# Recognition of Darcynin 1 by a helical minibinder

The surface that the minibinder covers on Darcynin 1, a protein from Actinomycetes, is built from two helical stretches and neighboring strands. Tyrosines and aliphatic side chains make up much of it, with a few charged residues among them.

Target sequence: MRYGIVLTCTVTPRWLALSREERDAMRAAHLDPVFAAYADRVRARFFDAEAFNGRFSDFAVLETDDLGAYYFLVEALRDTPLVSEGHFVLGEVFLGVEDGFQAYQRALAEGAGSR

Starting binder, 66 residues: SKREEFRDKVREKLDEGEKAGDEETELAFAMILHAWMQDIPLTPKAIKLTRALGYPEFVEGHEALQ

Predicted structure:
């Protein structure tokens, strides 16, 4: 199955207190390597959102057919200083399946039949 | 911990479903893994499918963590 994920997050005052150079260094050291390690299985696009709402500052759109890889990516992300030291706060996550209504109907018909 | 043991069982079933091309098992355990990762209740659709596939223990196991 092909999964779509919206991962929201909010940068904190601790992050905003960093210089531009410090922010760039933190991304290069801790953020970019996490996504690069899973790039063969998880596609990611990043979006600034702070001008469009007051609930979160950023989100990523992820696509994968390997939900296990997504799980490890999130665990690795939580272990970076960006998350563990409070520069980013991970927010609500939305998970969906491409054409998932049809997949659910097929799965239910087979499971409810004689399984 | 009980939380981590349950997660490991869910991930094992998800991986088995993905590798076997078993879409119904994969879908059910994707729903459970997401609920576990977000620490939220299973949806009615997730409960229904998981029970229909013969895995009521995963519904009950997740509910016990809530």
């Amino acid at each position: 199955m092909r999964y779509g994920i919206v991962l929201t997050c909010t940068v904190t005052p601790r992050w905003l207190a960093l210089s531009r150079e410090e922010r760039d260094a933190m991304r290069a050291a801790h953020l970019d390597p996490v996504f690069a390690a899973y790039a063969d299985r998880v596609r990611a696009r990043f979006f600034d959102a702070e001008a469009f709402n007051g609930r979160f500052s950023d989100f990523a759109v992820l696509e994968t057919d390997d939900l296990g890889a997504y799980y490890f990516l999130v665990e690795a992300l939580r272990d970076t200083p960006l998350v563990s030291e409070g520069h980013f706060v991970l927010g609500e996550v939305f998970l969906g399946v491409e054409d998932g209504f049809q997949a659910y109907q097929r799965a239910l018909a087979e499971g409810a039949g004689s399984r | 911990s009980k939380r981590e043991e349950f997660r490991d069982k869910v991930r094992e079933k998800l991986d088995e479903g993905e590798k076997a091309g078993d879409e119904e098992t994969e879908l059910a355990f994707a729903m459970i893994l997401h609920a576990w990762m977000q620490d939220i209740p299973l949806t009615p659709k997730a409960i229904k499918l998981t029970r229909a596939l013969g895995y009521p223990e995963f519904v009950e196991g997740h509910e016990a963590l809530q």

The binder's first helix lies against the target helix bearing L67 and Y71. Its second crosses target strand residues Y3, V93 and L95, and its third meets the target helix bearing Y104 and L108. All structures and binding effects described here are computed, not measured. Each variant is made from the incumbent, the best design so far, and compared with it.

## A30E

A30E, in the binder's second helix, is predicted to bind far worse. Alanine rests against target Y3, whereas the glutamate variant cannot be placed reliably on the target. The site probably lacks room for a longer side chain and water to solvate its charge.

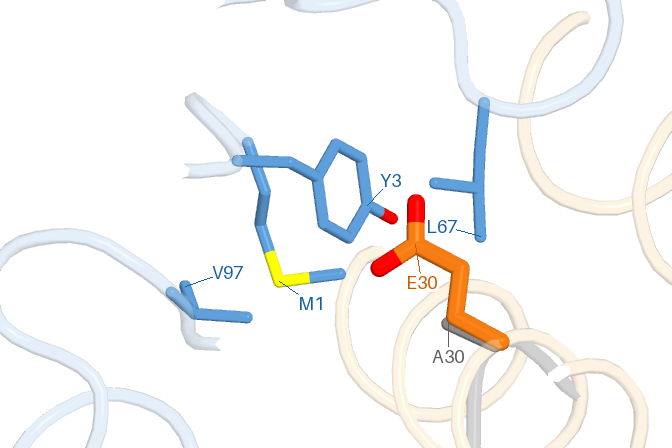
A30E laid onto the earlier design's pose, with the old side chain gray, the new one orange, and target M1, Y3, L67 and V97 blue. Here and below, any dashes link polar atoms that lie close in one sampled model; the text follows the consensus of the predictions, so the two can differ.

## E23I + E26Q

Predicted binding is worse with E23I + E26Q, both in the second helix. In the incumbent, E23 forms a salt bridge with target R106, while E26 touches target M1 and hydrogen-bonds to Y3. The variant has no dependable binding geometry, and the loss of either carboxylate could be responsible.

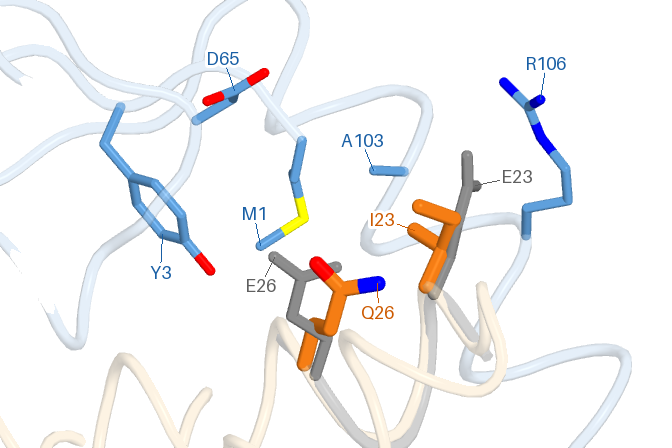
E23I + E26Q beside target M1, Y3, D65, A103 and R106.

## E26I

On its own, E26I is predicted to bind far worse, and its placement is again uncertain. Isoleucine's side chain cannot accept a hydrogen bond from target Y3, which suggests that this polar contact matters. The starting design remains the incumbent.

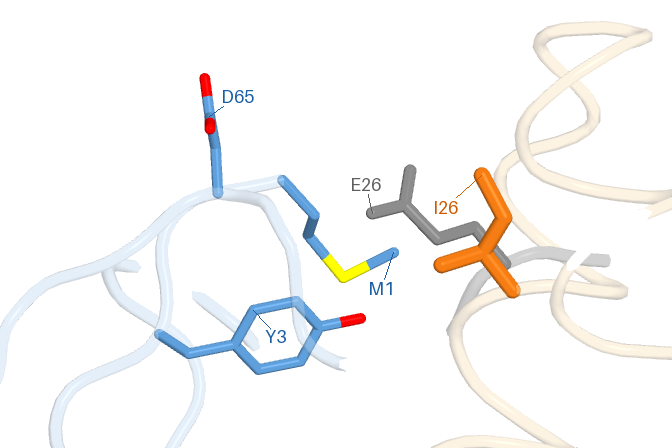
E26I with target M1, Y3 and D65.

## R11L

R11L, in the first helix, is predicted to bind far better and becomes the incumbent. Arginine lies against target Y71 and F72. Leucine keeps only Y71, but binder L33 now reaches target L67. A compact hydrocarbon plausibly suits this aromatic patch because it avoids partly burying a charge and lets neighboring side chains settle.

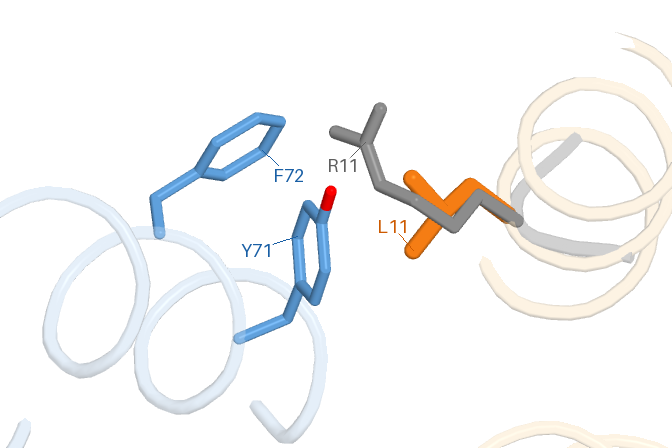
R11L next to target Y71 and F72.

## L27H

With L27H in the second helix, modelled binding is far worse. Leucine fits among target M1, A103 and Y104, of which histidine retains only M1. Binder M31 also loses its packing against target Y104, K45 its backbone hydrogen bond to that tyrosine, and K48 its contact with target L108. A polar ring here appears to loosen the hold along that target helix.

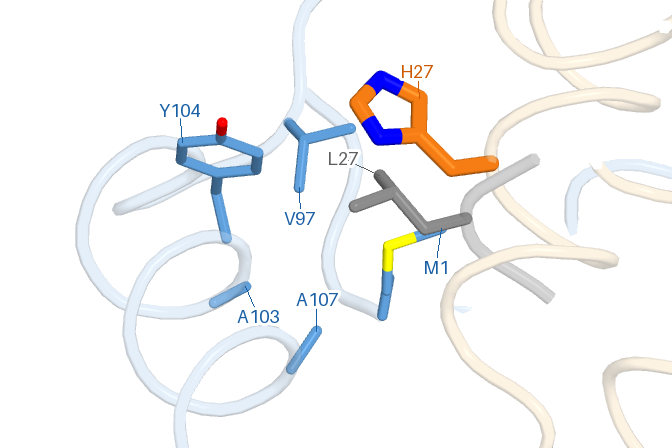
L27H among target M1, V97, A103, Y104 and A107.

## M37V

M37V, late in the second helix, is predicted to bind worse. Methionine spans target Y70, Y71 and V74, but the shorter, branched valine reaches only Y71. Binder H34 and Q38 also lose target V93, so methionine's length probably helps seat this end of the helix.

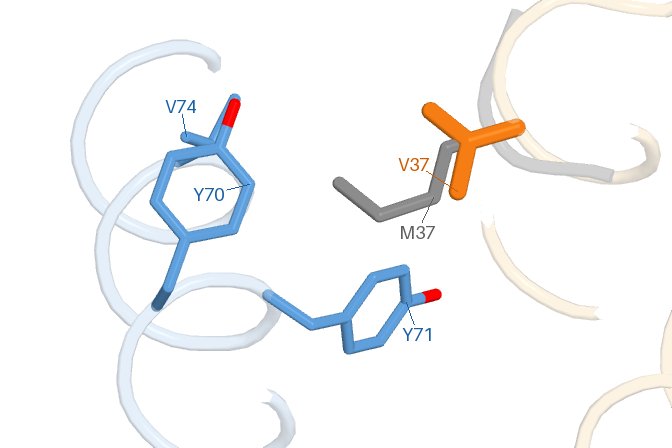
M37V facing target Y70, Y71 and V74.

## R7S

The first-helix mutation R7S gives worse predicted binding. Arginine both lies along target Y71 and hydrogen-bonds to it, while serine scarcely reaches the ring. Polarity without length seems insufficient.

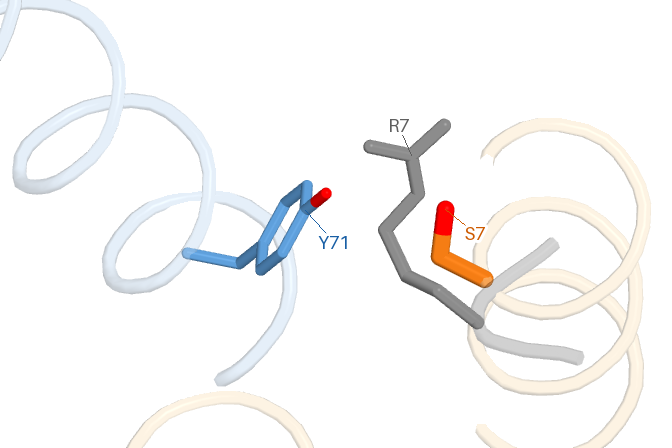
R7S and target Y71.

## R7K

R7K leaves predicted binding about the same, and the incumbent keeps arginine. Lysine preserves both the packing and the hydrogen bond with target Y71. Set beside serine, it suggests that the position needs a long chain ending in a hydrogen-bond donor.

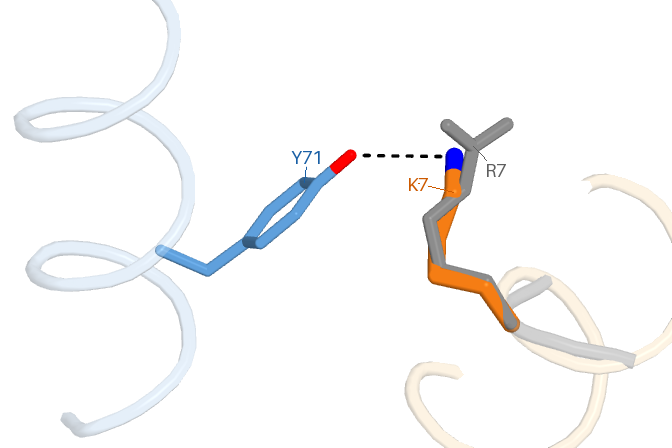
R7K and target Y71.

## E24G

E24G, early in the second helix, is predicted to bind better and is carried forward. Glutamate contacts target A107 but sits near the like charge of target E110. Glycine gives up most of that contact, while binder E23 gains one with target A103. Relief of repulsion probably outweighs both the lost packing and glycine's usual cost to a helix.

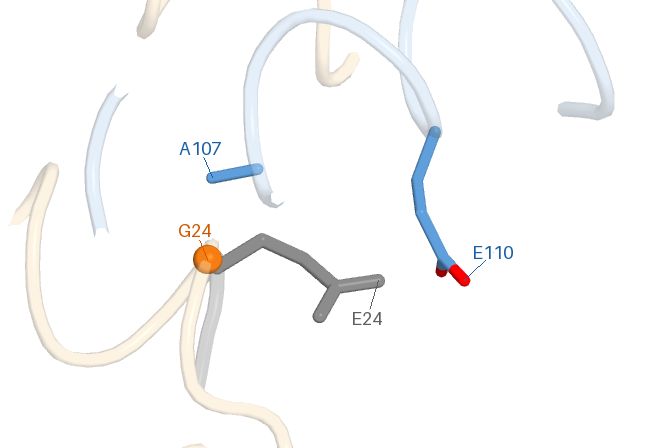
E24G near target A107 and E110.

## E26D

The conservative mutation E26D is predicted to bind worse. Aspartate keeps the charge but loses the packing against target M1, and its hydrogen bond with target Y3 now involves backbone. Together with E26I, this implies that both reach and a polar tip matter.

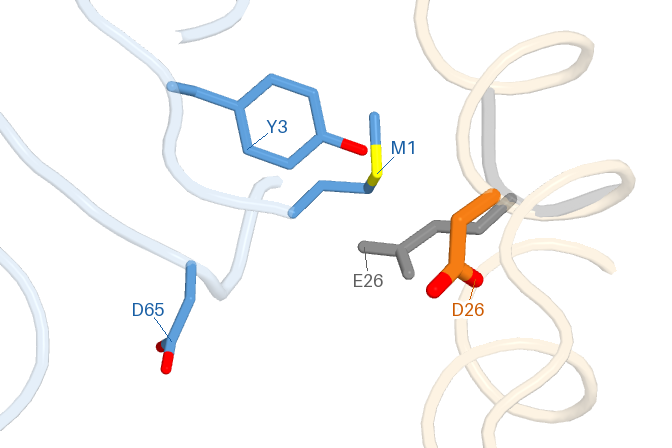
E26D with target M1, Y3 and D65.

## L49M

In the third helix, L49M makes computed binding worse. The incumbent's leucine touches target Y104, A107 and L108, whereas methionine holds only Y104. Binder K45 loses its backbone hydrogen bond to that tyrosine, and K48 parts from target L108. Leucine's branched shape apparently fits this surface more closely than a flexible, unbranched chain.

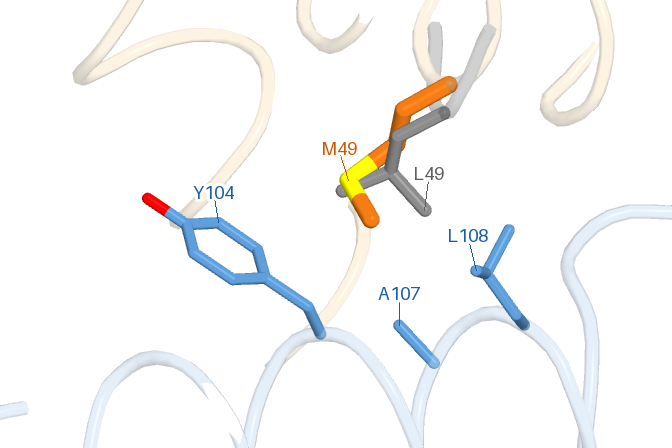
L49M against target Y104, A107 and L108.

## K45E + K48D

K45E + K48D, a double charge reversal in the third helix, is predicted to bind about as well and is not kept. E45 retains lysine's packing and backbone hydrogen bond with target Y104. D48 largely withdraws from target L108, while binder A52 gains contact with target G111. Positive charge seems dispensable here, although opposing effects could cancel.

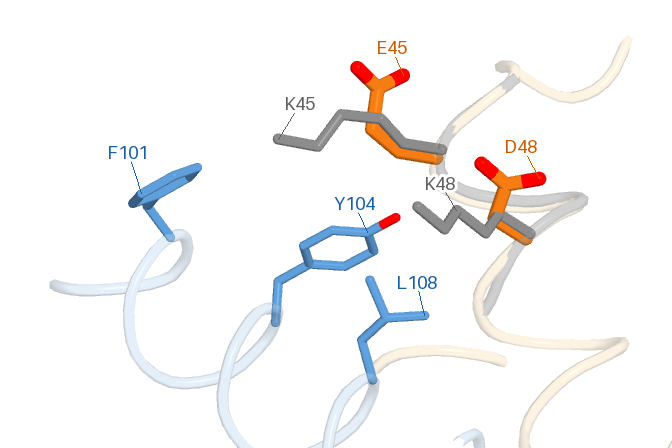
K45E + K48D beside target F101, Y104 and L108.

## L27F

Predicted binding is essentially unchanged by L27F, so leucine stays. Phenylalanine keeps target M1, A103 and Y104 and adds V97 and G100, while binder E23 loses target A103. The site evidently accommodates a ring, which points to polarity as histidine's likelier problem.

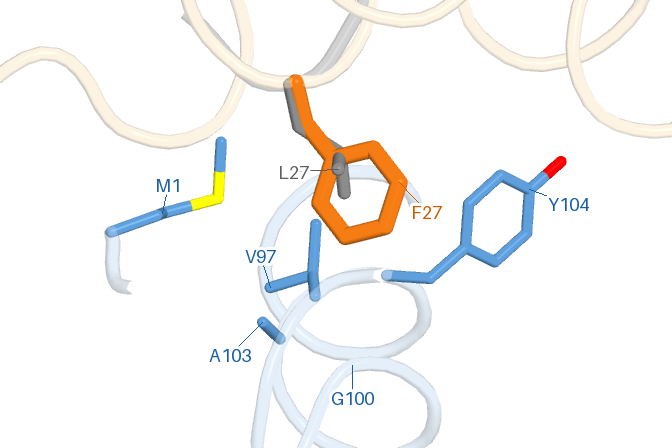
L27F among target M1, V97, G100, A103 and Y104.

## E18R + K48E

E18R + K48E is predicted to bind better, and both mutations enter the incumbent. In the first helix, E18 holds a negative charge near target D66, whereas arginine lies against that aspartate and forms a salt bridge. In the third helix, E48 keeps the contact with target L108 and adds a hydrogen bond to Y104. Either change could help, and this variant does not separate them.

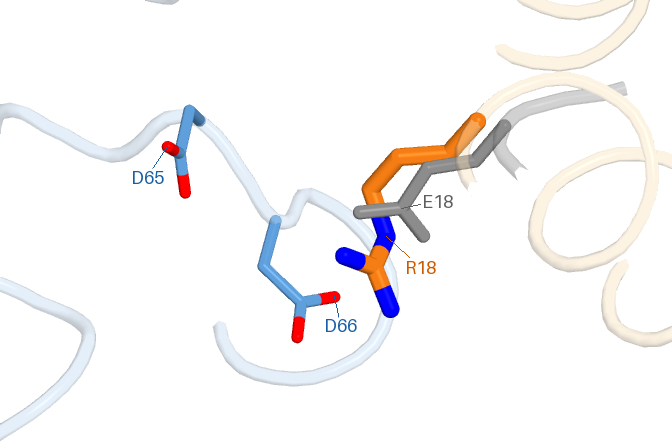
E18R near target D65 and D66.

## L27F with R18 and E48 present

Made in the new incumbent, L27F again is predicted to bind about the same and is set aside. The ring once more extends leucine's contacts to target V97 and G100. Touching more of the target does not necessarily improve predicted affinity.

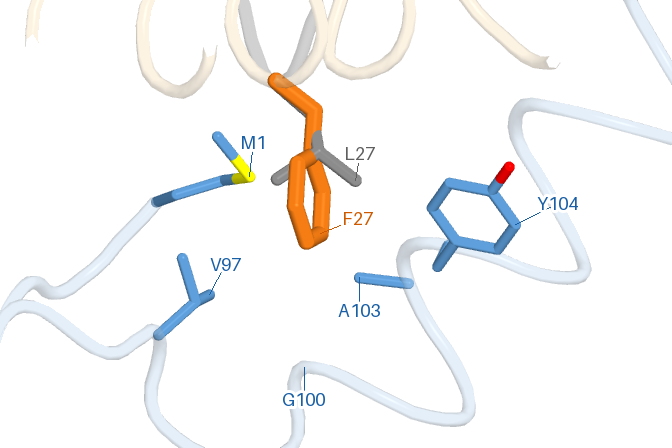
L27F in this background, with target M1, V97, G100, A103 and Y104.

## H34S + W36Y

The second-helix pair H34S + W36Y is predicted to bind worse. Histidine covers target V93 and L95, but serine only grazes L95, and binder Q38 loses V93 as well. At position 36, either aromatic residue merely brushes target Y71. Lost strand coverage is the likelier cause, though an effect of W36Y cannot be excluded.

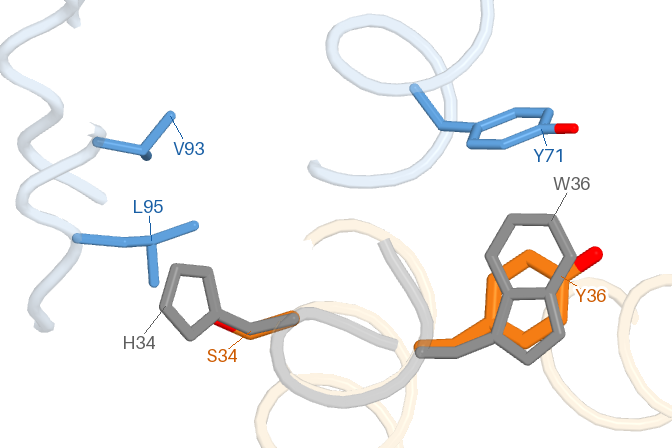
H34S + W36Y with target Y71, V93 and L95.

## A52L

A52L, in the third helix, makes little difference to predicted binding and is not retained. Leucine firms up alanine's marginal contacts with target L108, G111 and R115, but binder L49 loses L108. The new packing may simply replace the old.

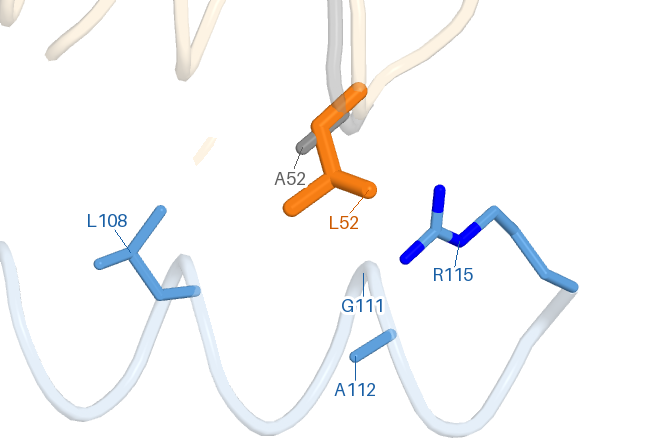
A52L beside target L108, G111, A112 and R115.

## Q38M

Modelled binding holds level with Q38M, so glutamine remains late in the second helix. Both side chains rest on target V93. Their similar length may matter more than the polarity of their tips.

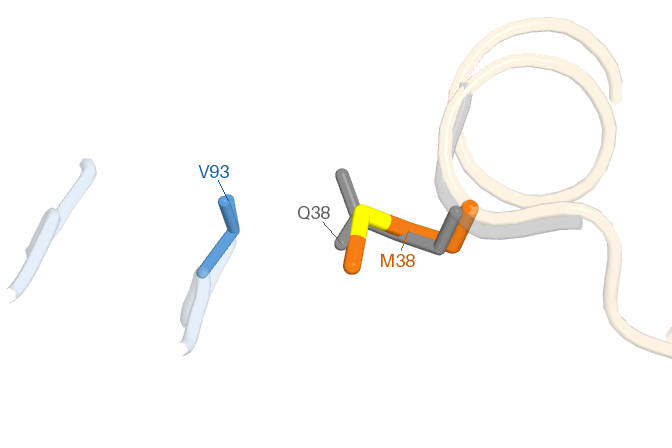
Q38M and target V93.

## R18V

R18V is predicted to bind worse, leaving the incumbent unchanged. Arginine's packing and salt bridge with target D66 disappear, and valine finds no lasting contact. This supports a contribution from R18 itself, without settling what K48E adds.

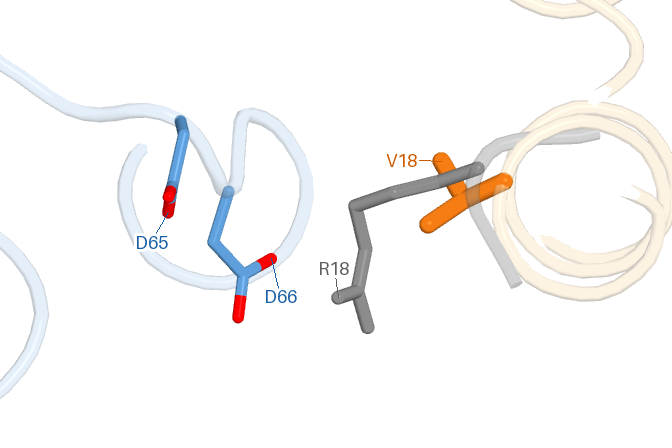
R18V near target D65 and D66.

## The resulting design: R11L + E18R + E24G + K48E

The best design of the series carries these four mutations. It is predicted to bind far better than the start, with a confidently modelled interface.

Final sequence: SKREEFRDKVLEKLDEGRKAGDEGTELAFAMILHAWMQDIPLTPKAIELTRALGYPEFVEGHEALQ

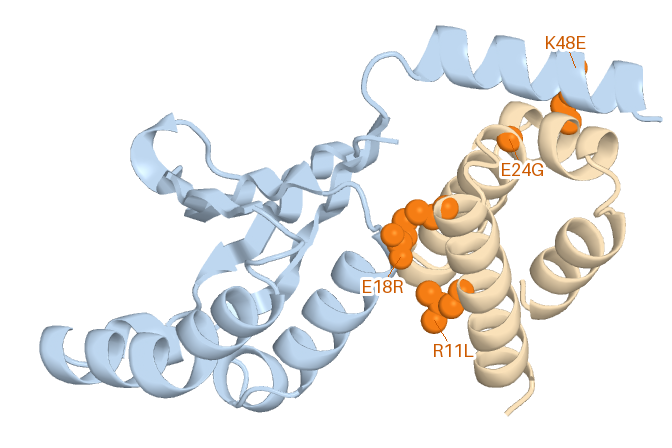
The final complex, with the target pale blue, the binder pale orange, and side chains that differ from the start as orange spheres.

## What Darcynin 1 wants from a binder

The predictions favor a closely fitted, nonpolar center. Binder L11 and the long M37 cover the area around target Y71, leucine or phenylalanine at binder position 27 meets target M1, A103 and Y104, and binder L49 fits against target Y104, A107 and L108. Binder position 30 is best left small opposite target Y3, and position 34 probably needs enough bulk to cover target V93 and L95.

Around this center, the predictions favor polar side chains long enough to reach their partners: arginine or lysine at binder position 7 for target Y71, glutamate at 26 for target Y3, and arginine at 18 for target D66. Binder positions 38, 45, 48 and 52 appear more permissive, at least for the mutations examined.

The same predictions argue against acidic side chains facing target D66 or E110, against charge at binder positions 11 and 30, and against a polar ring at 27. They also disfavor shortening the side chains at binder positions 7, 26 and 37 so far that they lose contact with the target.